# Design review: a minibinder for sporulation initiation phosphotransferase F

Target, bacterial sporulation initiation phosphotransferase F: MADKKVLIVDDEENIRLLYKDAFEEDGYKVAISDGSEPILEVLDRESPDVVVLDIRLNQKLTGLDLLQDIRTTNSTLPVILSTAYDSFQHDMKSIAADCYVVKSVDLTELKAKVASFFE

Starting binder, 93 residues: SMLRILLILALLIHLAKKLARASRSERDKEALRRLQRLADRAIRRADDDSIREFIEAAERTGVASFDVKPEAEQTVRDFERSVESLKEAFAAQ

Predicted complex (target, then binder):
Amino acid sequence: MADKKVLIVDDEENIRLLYKDAFEEDGYKVAISDGSEPILEVLDRESPDVVVLDIRLNQKLTGLDLLQDIRTTNSTLPVILSTAYDSFQHDMKSIAADCYVVKSVDLTELKAKVASFFE
Amino acid sequence: SMLRILLILALLIHLAKKLARASRSERDKEALRRLQRLADRAIRRADDDSIREFIEAAERTGVASFDVKPEAEQTVRDFERSVESLKEAFAAQ
């Protein structure tokens, strides 16, 4: 996993720190965003190899809106949607994501899906 | 929400492991391992009593006063801030 960078976009500080620690343990470089900066500016600055994107960022902005923005310029950048709820899987905006993961204290599935893009 | 509480507990386990490796005191290492076990139990049970037991144990342990290597001082601050976040999330439910 050397030289790969994961961007974590989540508005909850504890979740950002948990995921950062977990991916750094696996040897990734990690960048974080709370969703308050324009996503294309974050991508330009951080140049991540994969994005883990929380669907529910705040009342006015969702991860699905950010995914739509990403796809206007980045058709191949891997994006994993992270959600507390299974119901978002069928939203038409979610089909632009490479996959989605329901949030869990067990990070095995999330780690496996991130790793799958670098085989 | 319960998911948020459990995710903060998972973070606290990771931080406690890092602190145990960086602690200069075997007594402090043992206290951190006890906190890890209590947090793990709280995750498995996912009930108010287990979560409260962890919070009380973390407060009694006083991690802020531990003698750690300088590179772990941020981890101590992260741990203390995360305990406060847990208390806030627990009180809000």

The site on the target combined a hydrophobic patch (Ile15, Leu17, Leu18, Val105) with polar Asn14 and acidic Glu12, Glu13 and Asp21. The binder's first helix lay across the patch, while its fourth supplied mostly polar contacts. All structures and effects reported here came from computational prediction, not measurement. Each trial modified the parent sequence, meaning the best design up to that point.

## Trial 1: leucine 11 to alanine, lysine 18 to glutamine

Binder Leu11 rested against target Asn14, Leu17 and Leu18, and Lys18, also in the first helix, formed a salt bridge with target Asp21. Carrying both mutations, the binder was predicted to interact far more weakly than the parent sequence. It could not be placed reliably, plausibly because nonpolar bulk and a charge pair were removed together.

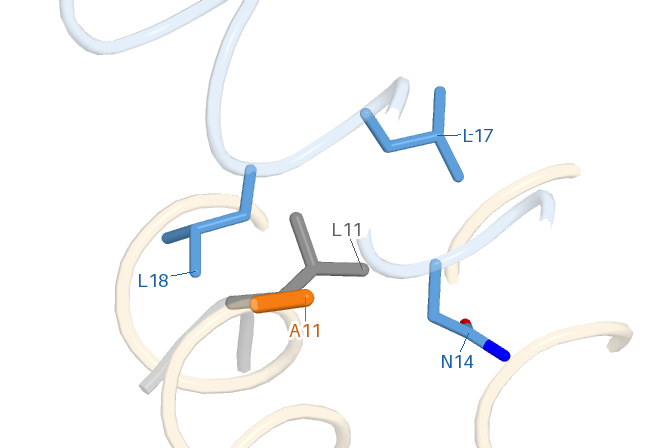
Leucine 11 to alanine beside target Asn14, Leu17 and Leu18, with the old side chain gray, the new one orange and target residues blue. Each close-up shows one of several predicted models, with close polar atoms joined by dashes; the text follows the consensus of the predictions, so the two can differ.

## Trial 2: leucine 11 to isoleucine, serine 82 to tyrosine

Binder Leu11 met the hydrophobic patch, and Ser82, in the fourth helix, hydrogen-bonded to target Asn14. After these mutations, predicted affinity was far lower, with no dependable binding geometry. Isoleucine branches closer to the backbone and tyrosine is much larger than serine, so either may have fitted poorly.

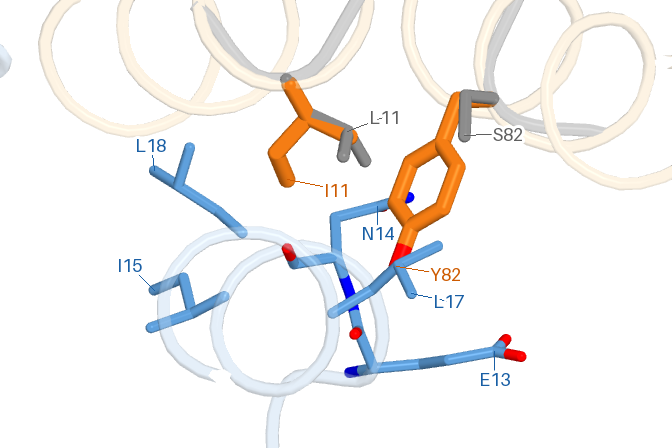
Leucine 11 to isoleucine and serine 82 to tyrosine, overlaid on the parent's pose, with target Glu13, Asn14, Ile15, Leu17 and Leu18.

## Trial 3: leucine 7 to valine, isoleucine 8 to methionine

In the binder's first helix, Leu7 contacted target Ile15 and Val105, and Ile8 touched target Asn14. The computed binding outlook was strongly negative. The binder's placement was uncertain; valine may have fallen short of the patch, or flexible methionine may have supported Asn14 less well.

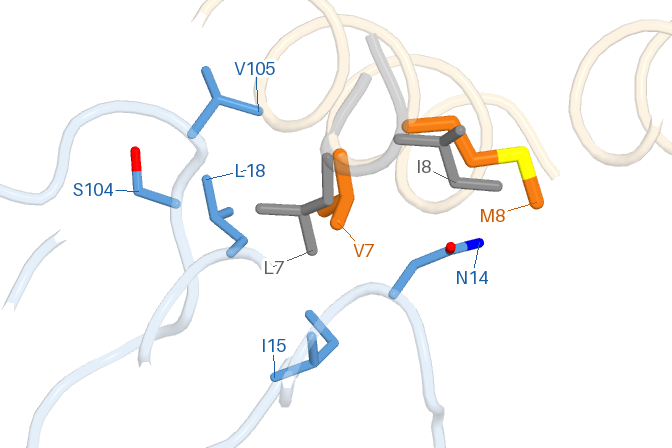
Leucine 7 to valine and isoleucine 8 to methionine, with target Asn14, Ile15, Leu18, Ser104 and Val105.

## Trial 4: leucine 11 to valine, arginine 81 to leucine

Binder Leu11 reached target Leu17 and Leu18, while Arg81, in the fourth helix, paired with target Glu13. As modeled, the mutations appeared to impair binding severely. No trustworthy arrangement emerged, though shorter reach at position 11 and a lost charge were both reasonable suspects.

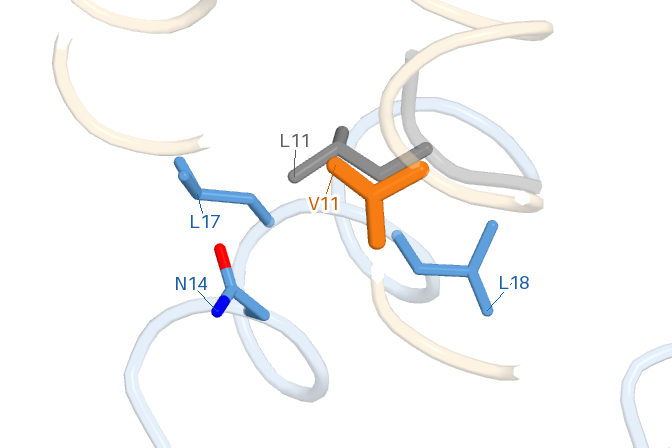
Leucine 11 to valine, with target Asn14, Leu17 and Leu18.

## Trial 5: alanine 10 to methionine, arginine 81 to histidine

Binder Ala10, in the first helix, sat against target Leu18, and Arg81 bridged to target Glu13. With these mutations, the modeled interaction was much weaker than the parent's, and its geometry was unresolved. Methionine might have crowded a small space, and mostly neutral histidine is a poor partner for a salt bridge.

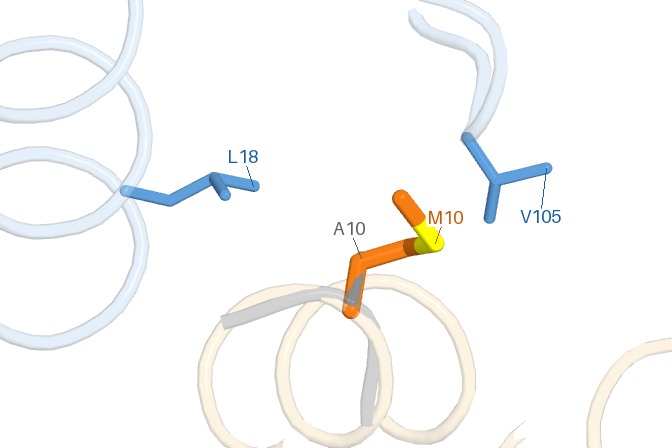
Alanine 10 to methionine, with target Leu18 and Val105.

## Trial 6: isoleucine 8 to leucine, leucine 11 to tyrosine

Both original binder residues touched target Asn14, and Leu11 also met Leu17 and Leu18. Expected affinity fell sharply after the exchange. The binder found no clear position, perhaps because tyrosine's rigid ring and hydroxyl suited the patch badly, although Leu8 may have contributed.

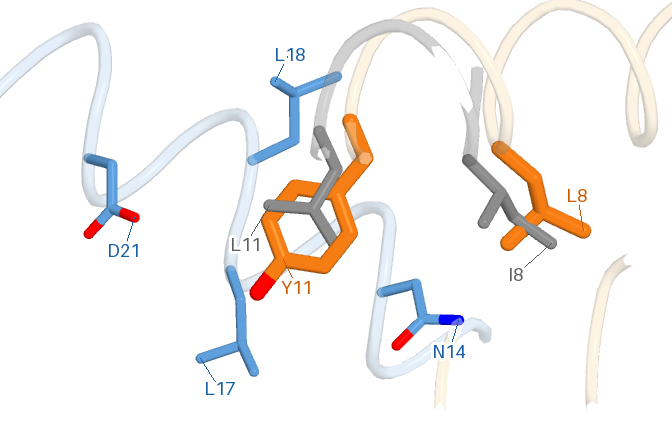
Isoleucine 8 to leucine and leucine 11 to tyrosine, with target Asn14, Leu17, Leu18 and Asp21.

## Trial 7: arginine 4 to lysine, serine 85 to glutamate

Binder Arg4, in the first helix, paired with target Glu12; Ser85, in the fourth, hydrogen-bonded to target Asn14. The predicted outlook for binding was very unfavorable. Both new residues kept those interactions, but Glu85 lay near target Glu13, and binder Ser82 lost its bond to Asn14. Repulsion between the glutamates probably played a part.

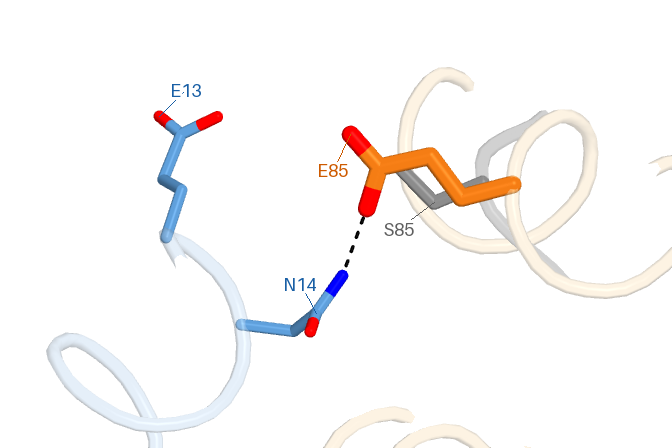
Serine 85 to glutamate, with target Glu13 and Asn14.

## Trial 8: leucine 6 to isoleucine, aspartate 78 to tyrosine

Binder Leu6, in the first helix, grazed target Val105; Asp78, in the fourth, leaned on target Leu17. In the model, this pair appeared to weaken binding greatly. The complex was too uncertain for its contacts to explain why.

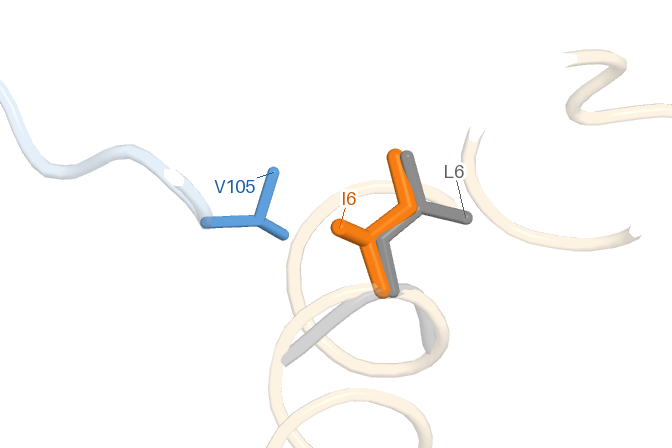
Leucine 6 to isoleucine, overlaid on the parent's pose, with target Val105.

## Trial 9: leucine 7 to phenylalanine, arginine 81 to serine

Binder Leu7 touched target Ile15 and Val105, and Arg81 paired with target Glu13. Carrying the replacements, the binder formed a far weaker predicted interaction.

Phe7 additionally reached target Leu18, Lys103 and Ser104, while binder Ala10 met Val105 and binder Arg21 bridged to Glu25. However, Ser81 had no lasting partner, binder Leu3 left target Ala84, and binder Ser82 and Ser85 lost their bonds to Asn14. The ring may have shifted the binder just as the fourth helix lost an anchor.

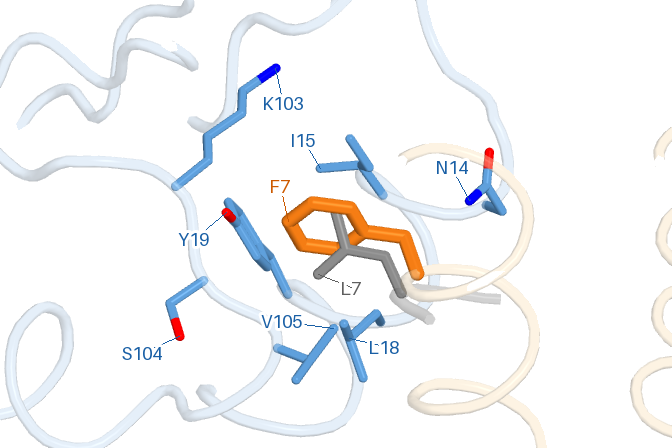
Leucine 7 to phenylalanine, with target residues including Ile15, Leu18, Lys103, Ser104 and Val105.

## Trial 10: histidine 14 to asparagine, arginine 81 to histidine

Binder His14, in the first helix, hydrogen-bonded to target Asp21, and Arg81 bridged to target Glu13. After the mutations, computed affinity was lower. The new asparagine only brushed target Leu18, His81 held Glu13 by a hydrogen bond, and binder Leu7 replaced Ala10 against Leu18. A looser hold on both acids was the likely cost. His81 had also featured in the steeper decline of trial 5, which cast suspicion on Met10 there.

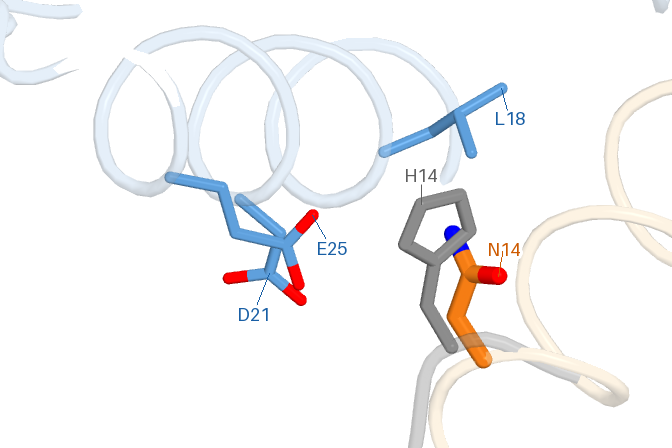
Histidine 14 to asparagine, with target Leu18, Asp21 and Glu25.

## Trial 11: isoleucine 8 to leucine, aspartate 78 to glutamate

Binder Ile8 lay against target Asn14, and Asp78 against target Leu17. The modeled binding outlook was markedly poorer, with no reliable placement. Both mutations preserved chemical character, suggesting that shape or length mattered at one or both positions.

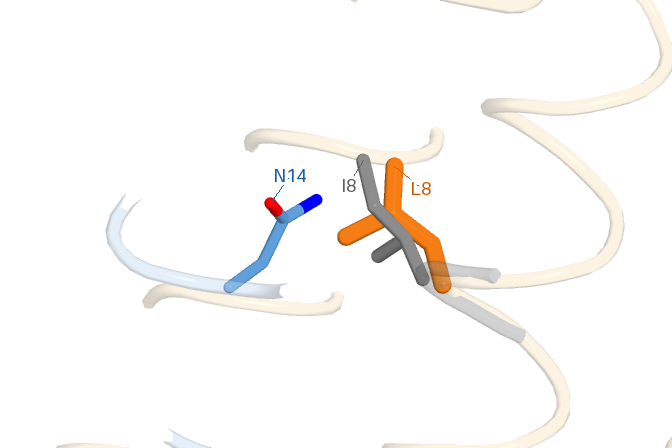
Isoleucine 8 to leucine, with target Asn14.

## Trial 12: leucine 7 to phenylalanine, isoleucine 8 to glutamine

Binder Leu7 covered target Ile15 and Val105, and Ile8 adjoined target Asn14. Modeled together, the mutations appeared to damage binding badly, leaving the binder's orientation in doubt. Aromatic bulk at position 7 or polarity at position 8 could have disturbed the first helix's fit.

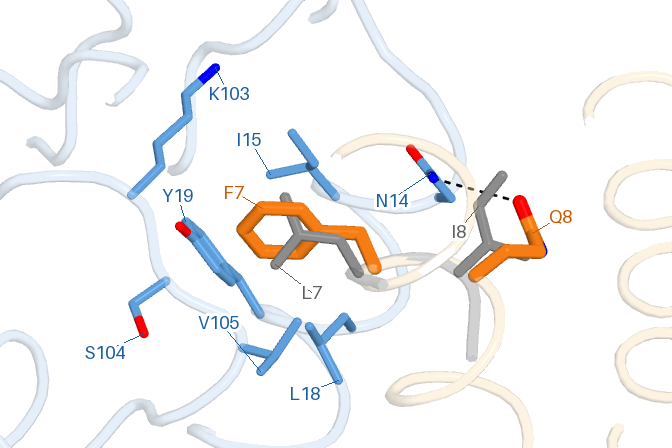
Leucine 7 to phenylalanine and isoleucine 8 to glutamine, with target residues including Asn14, Ile15 and Val105.

## Trial 13: leucine 7 to methionine, phenylalanine 90 to leucine

Binder Leu7 contacted target Ile15 and Val105, whereas Phe90, in the fourth helix, had no persistent target contact. With both mutations, the predicted interaction was stronger, and this variant became the parent sequence.

Met7 lay against target Ile15, Tyr19 and Lys103, binder Ala10 picked up Val105, and Leu90 stayed off the interface. Unbranched, flexible methionine may have followed this surface better than leucine, valine or phenylalanine, though an indirect effect of Leu90 could not be excluded.

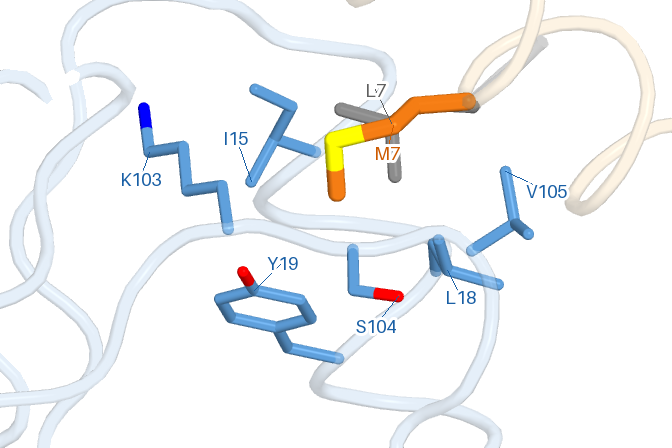
Leucine 7 to methionine, with target residues including Ile15, Tyr19, Lys103 and Val105.

## Trial 14: methionine 7 to glutamine, leucine 11 to alanine

Binder Met7 touched target Ile15, Tyr19 and Lys103, and Leu11 touched target Asn14, Leu17 and Leu18. After these mutations, expected affinity was far lower, and no convincing complex formed. Making one side chain polar and truncating the other probably left too little nonpolar surface facing the patch.

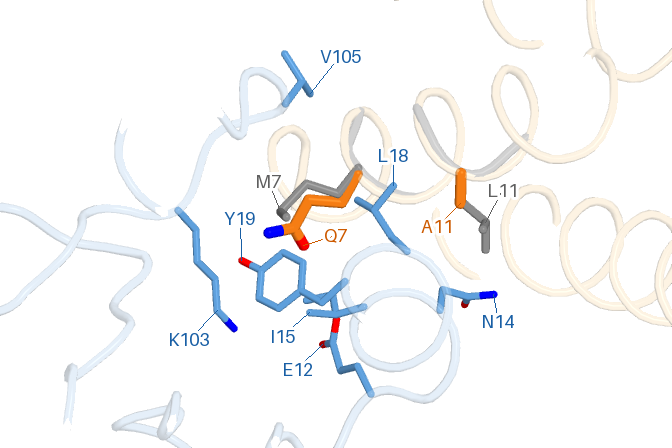
Methionine 7 to glutamine and leucine 11 to alanine, overlaid on the parent's pose, with target residues including Asn14, Ile15, Leu18 and Tyr19.

## Trial 15: aspartate 78 to glutamate, serine 85 to glutamate

Binder Asp78 met target Leu17, and Ser85 hydrogen-bonded to target Asn14. The computed outlook for binding was much worse. Glu78 retained Leu17, but Glu85 merely skimmed Asn14, and binder Met7 traded target Lys103 for Ser104 and Val105. As in trial 7, added negative charge at position 85 may have suited this acidic edge poorly.

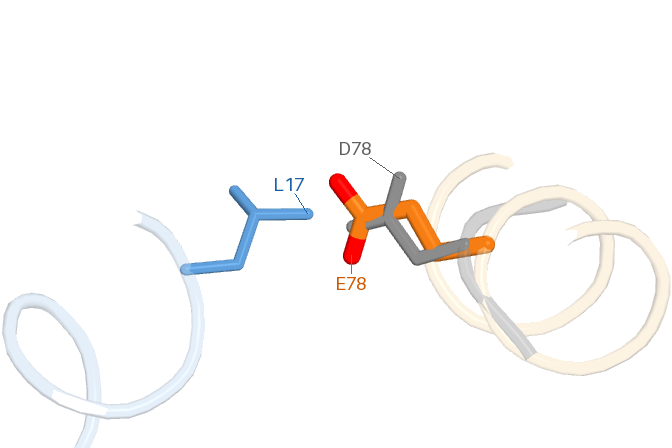
Aspartate 78 to glutamate, with target Leu17.

## Trial 16: histidine 14 to arginine, serine 85 to threonine

Binder His14 touched target Leu18 and hydrogen-bonded to Asp21, while Ser85 bonded to target Asn14. The modeled pair appeared to enhance binding greatly, and both mutations entered the parent sequence.

Arg14 formed salt bridges with target Asp21 and Glu25 and lay against Ala22. Thr85 rested on Asn14, and binder Met7 gained target Ser104. Arginine's long, charged side chain spanned two acids, which plausibly outweighed its closeness to the target's positive Lys111.

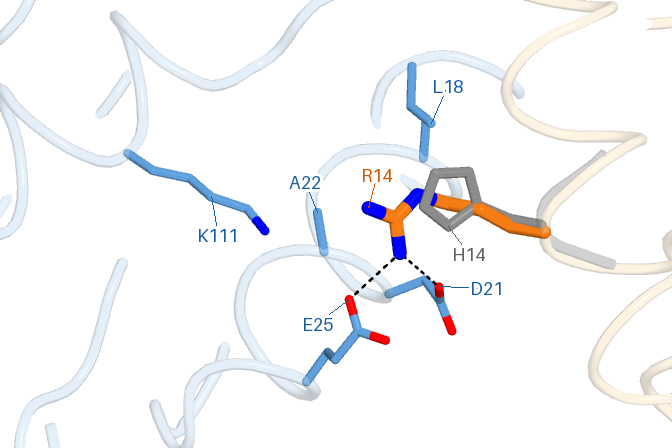
Histidine 14 to arginine, with target Leu18, Asp21, Ala22, Glu25 and Lys111.

## Trial 17: alanine 22 to glycine, serine 82 to alanine

Binder Ala22, in the first helix, had no regular target partner, and Ser82 hydrogen-bonded to target Asn14. Carrying these mutations, the binder roughly matched the parent sequence in predicted strength, and the parent was retained. Ala82 only grazed Asn14, and binder Thr85 lost contact with it, suggesting that those interactions were dispensable in this background.

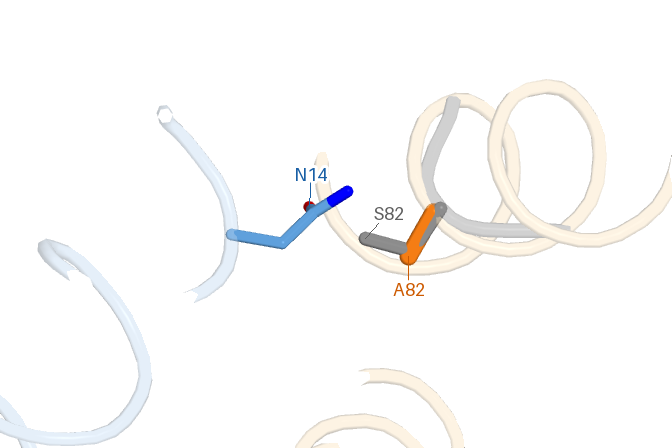
Serine 82 to alanine, with target Asn14.

## Trial 18: arginine 44 to glutamate, threonine 85 to serine

Binder Arg44, in the second helix, made no sustained target contact, and Thr85 touched target Asn14. After the mutations, computed affinity was about the same, and neither was kept. Ser85 regained its hydrogen bond to Asn14, while Glu44 remained off the interface. This pointed to Arg14 as the main contributor in trial 16, provided Glu44 masked nothing.

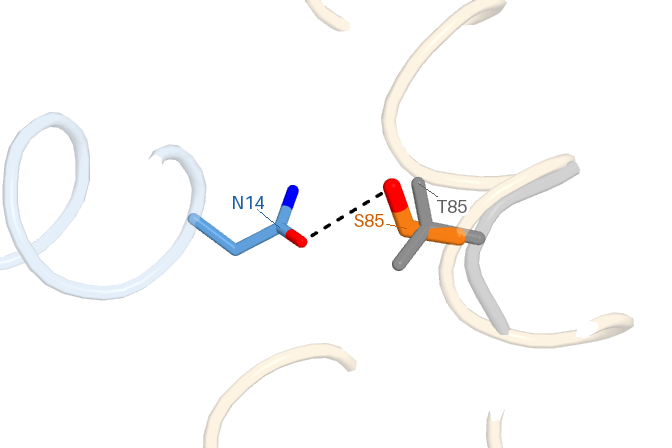
Threonine 85 to serine, with target Asn14.

## The final design and what the predictions favored

The best design came from trial 16 and was predicted to bind far better than the start. It carried leucine 7 to methionine, histidine 14 to arginine, serine 85 to threonine and phenylalanine 90 to leucine.

Final binder: SMLRILMILALLIRLAKKLARASRSERDKEALRRLQRLADRAIRRADDDSIREFIEAAERTGVASFDVKPEAEQTVRDFERSVETLKEALAAQ

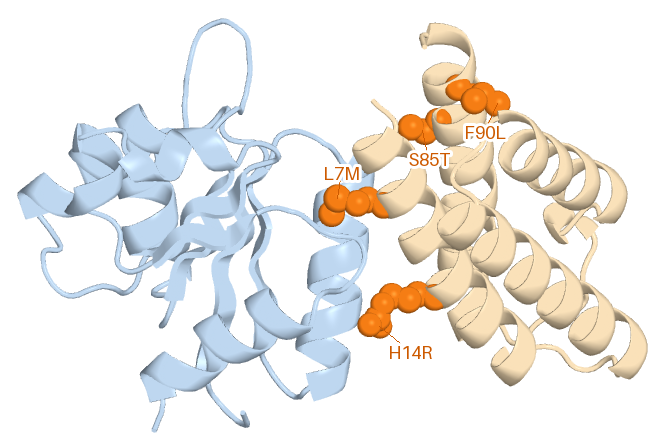
The final complex, with the target pale blue, the binder pale orange and side chains that differ from the start as orange spheres.

The predictions favored a nonpolar face on the binder's first helix: Leu3 against target Ala84 and Lys103, flexible Met7 against Ile15, Leu18 and Tyr19, Ile8 against Asn14, and Leu11 against Leu17 and Leu18. Around it, they favored long, positive binder side chains: Arg4 for target Glu12, Arg81 for Glu13, Lys18 for Asp21, and Arg14 for both Asp21 and Glu25. Small, neutral residues sufficed at binder positions 82 and 85.

Because mutations came in pairs, individual cautions remained inferences. The predictions disfavored variants that replaced binder Ile8, Leu11 or Asp78, even conservatively, or removed Arg81. They also argued against valine, phenylalanine or glutamine at position 7, bulk at 10 or 82, and glutamate at 85.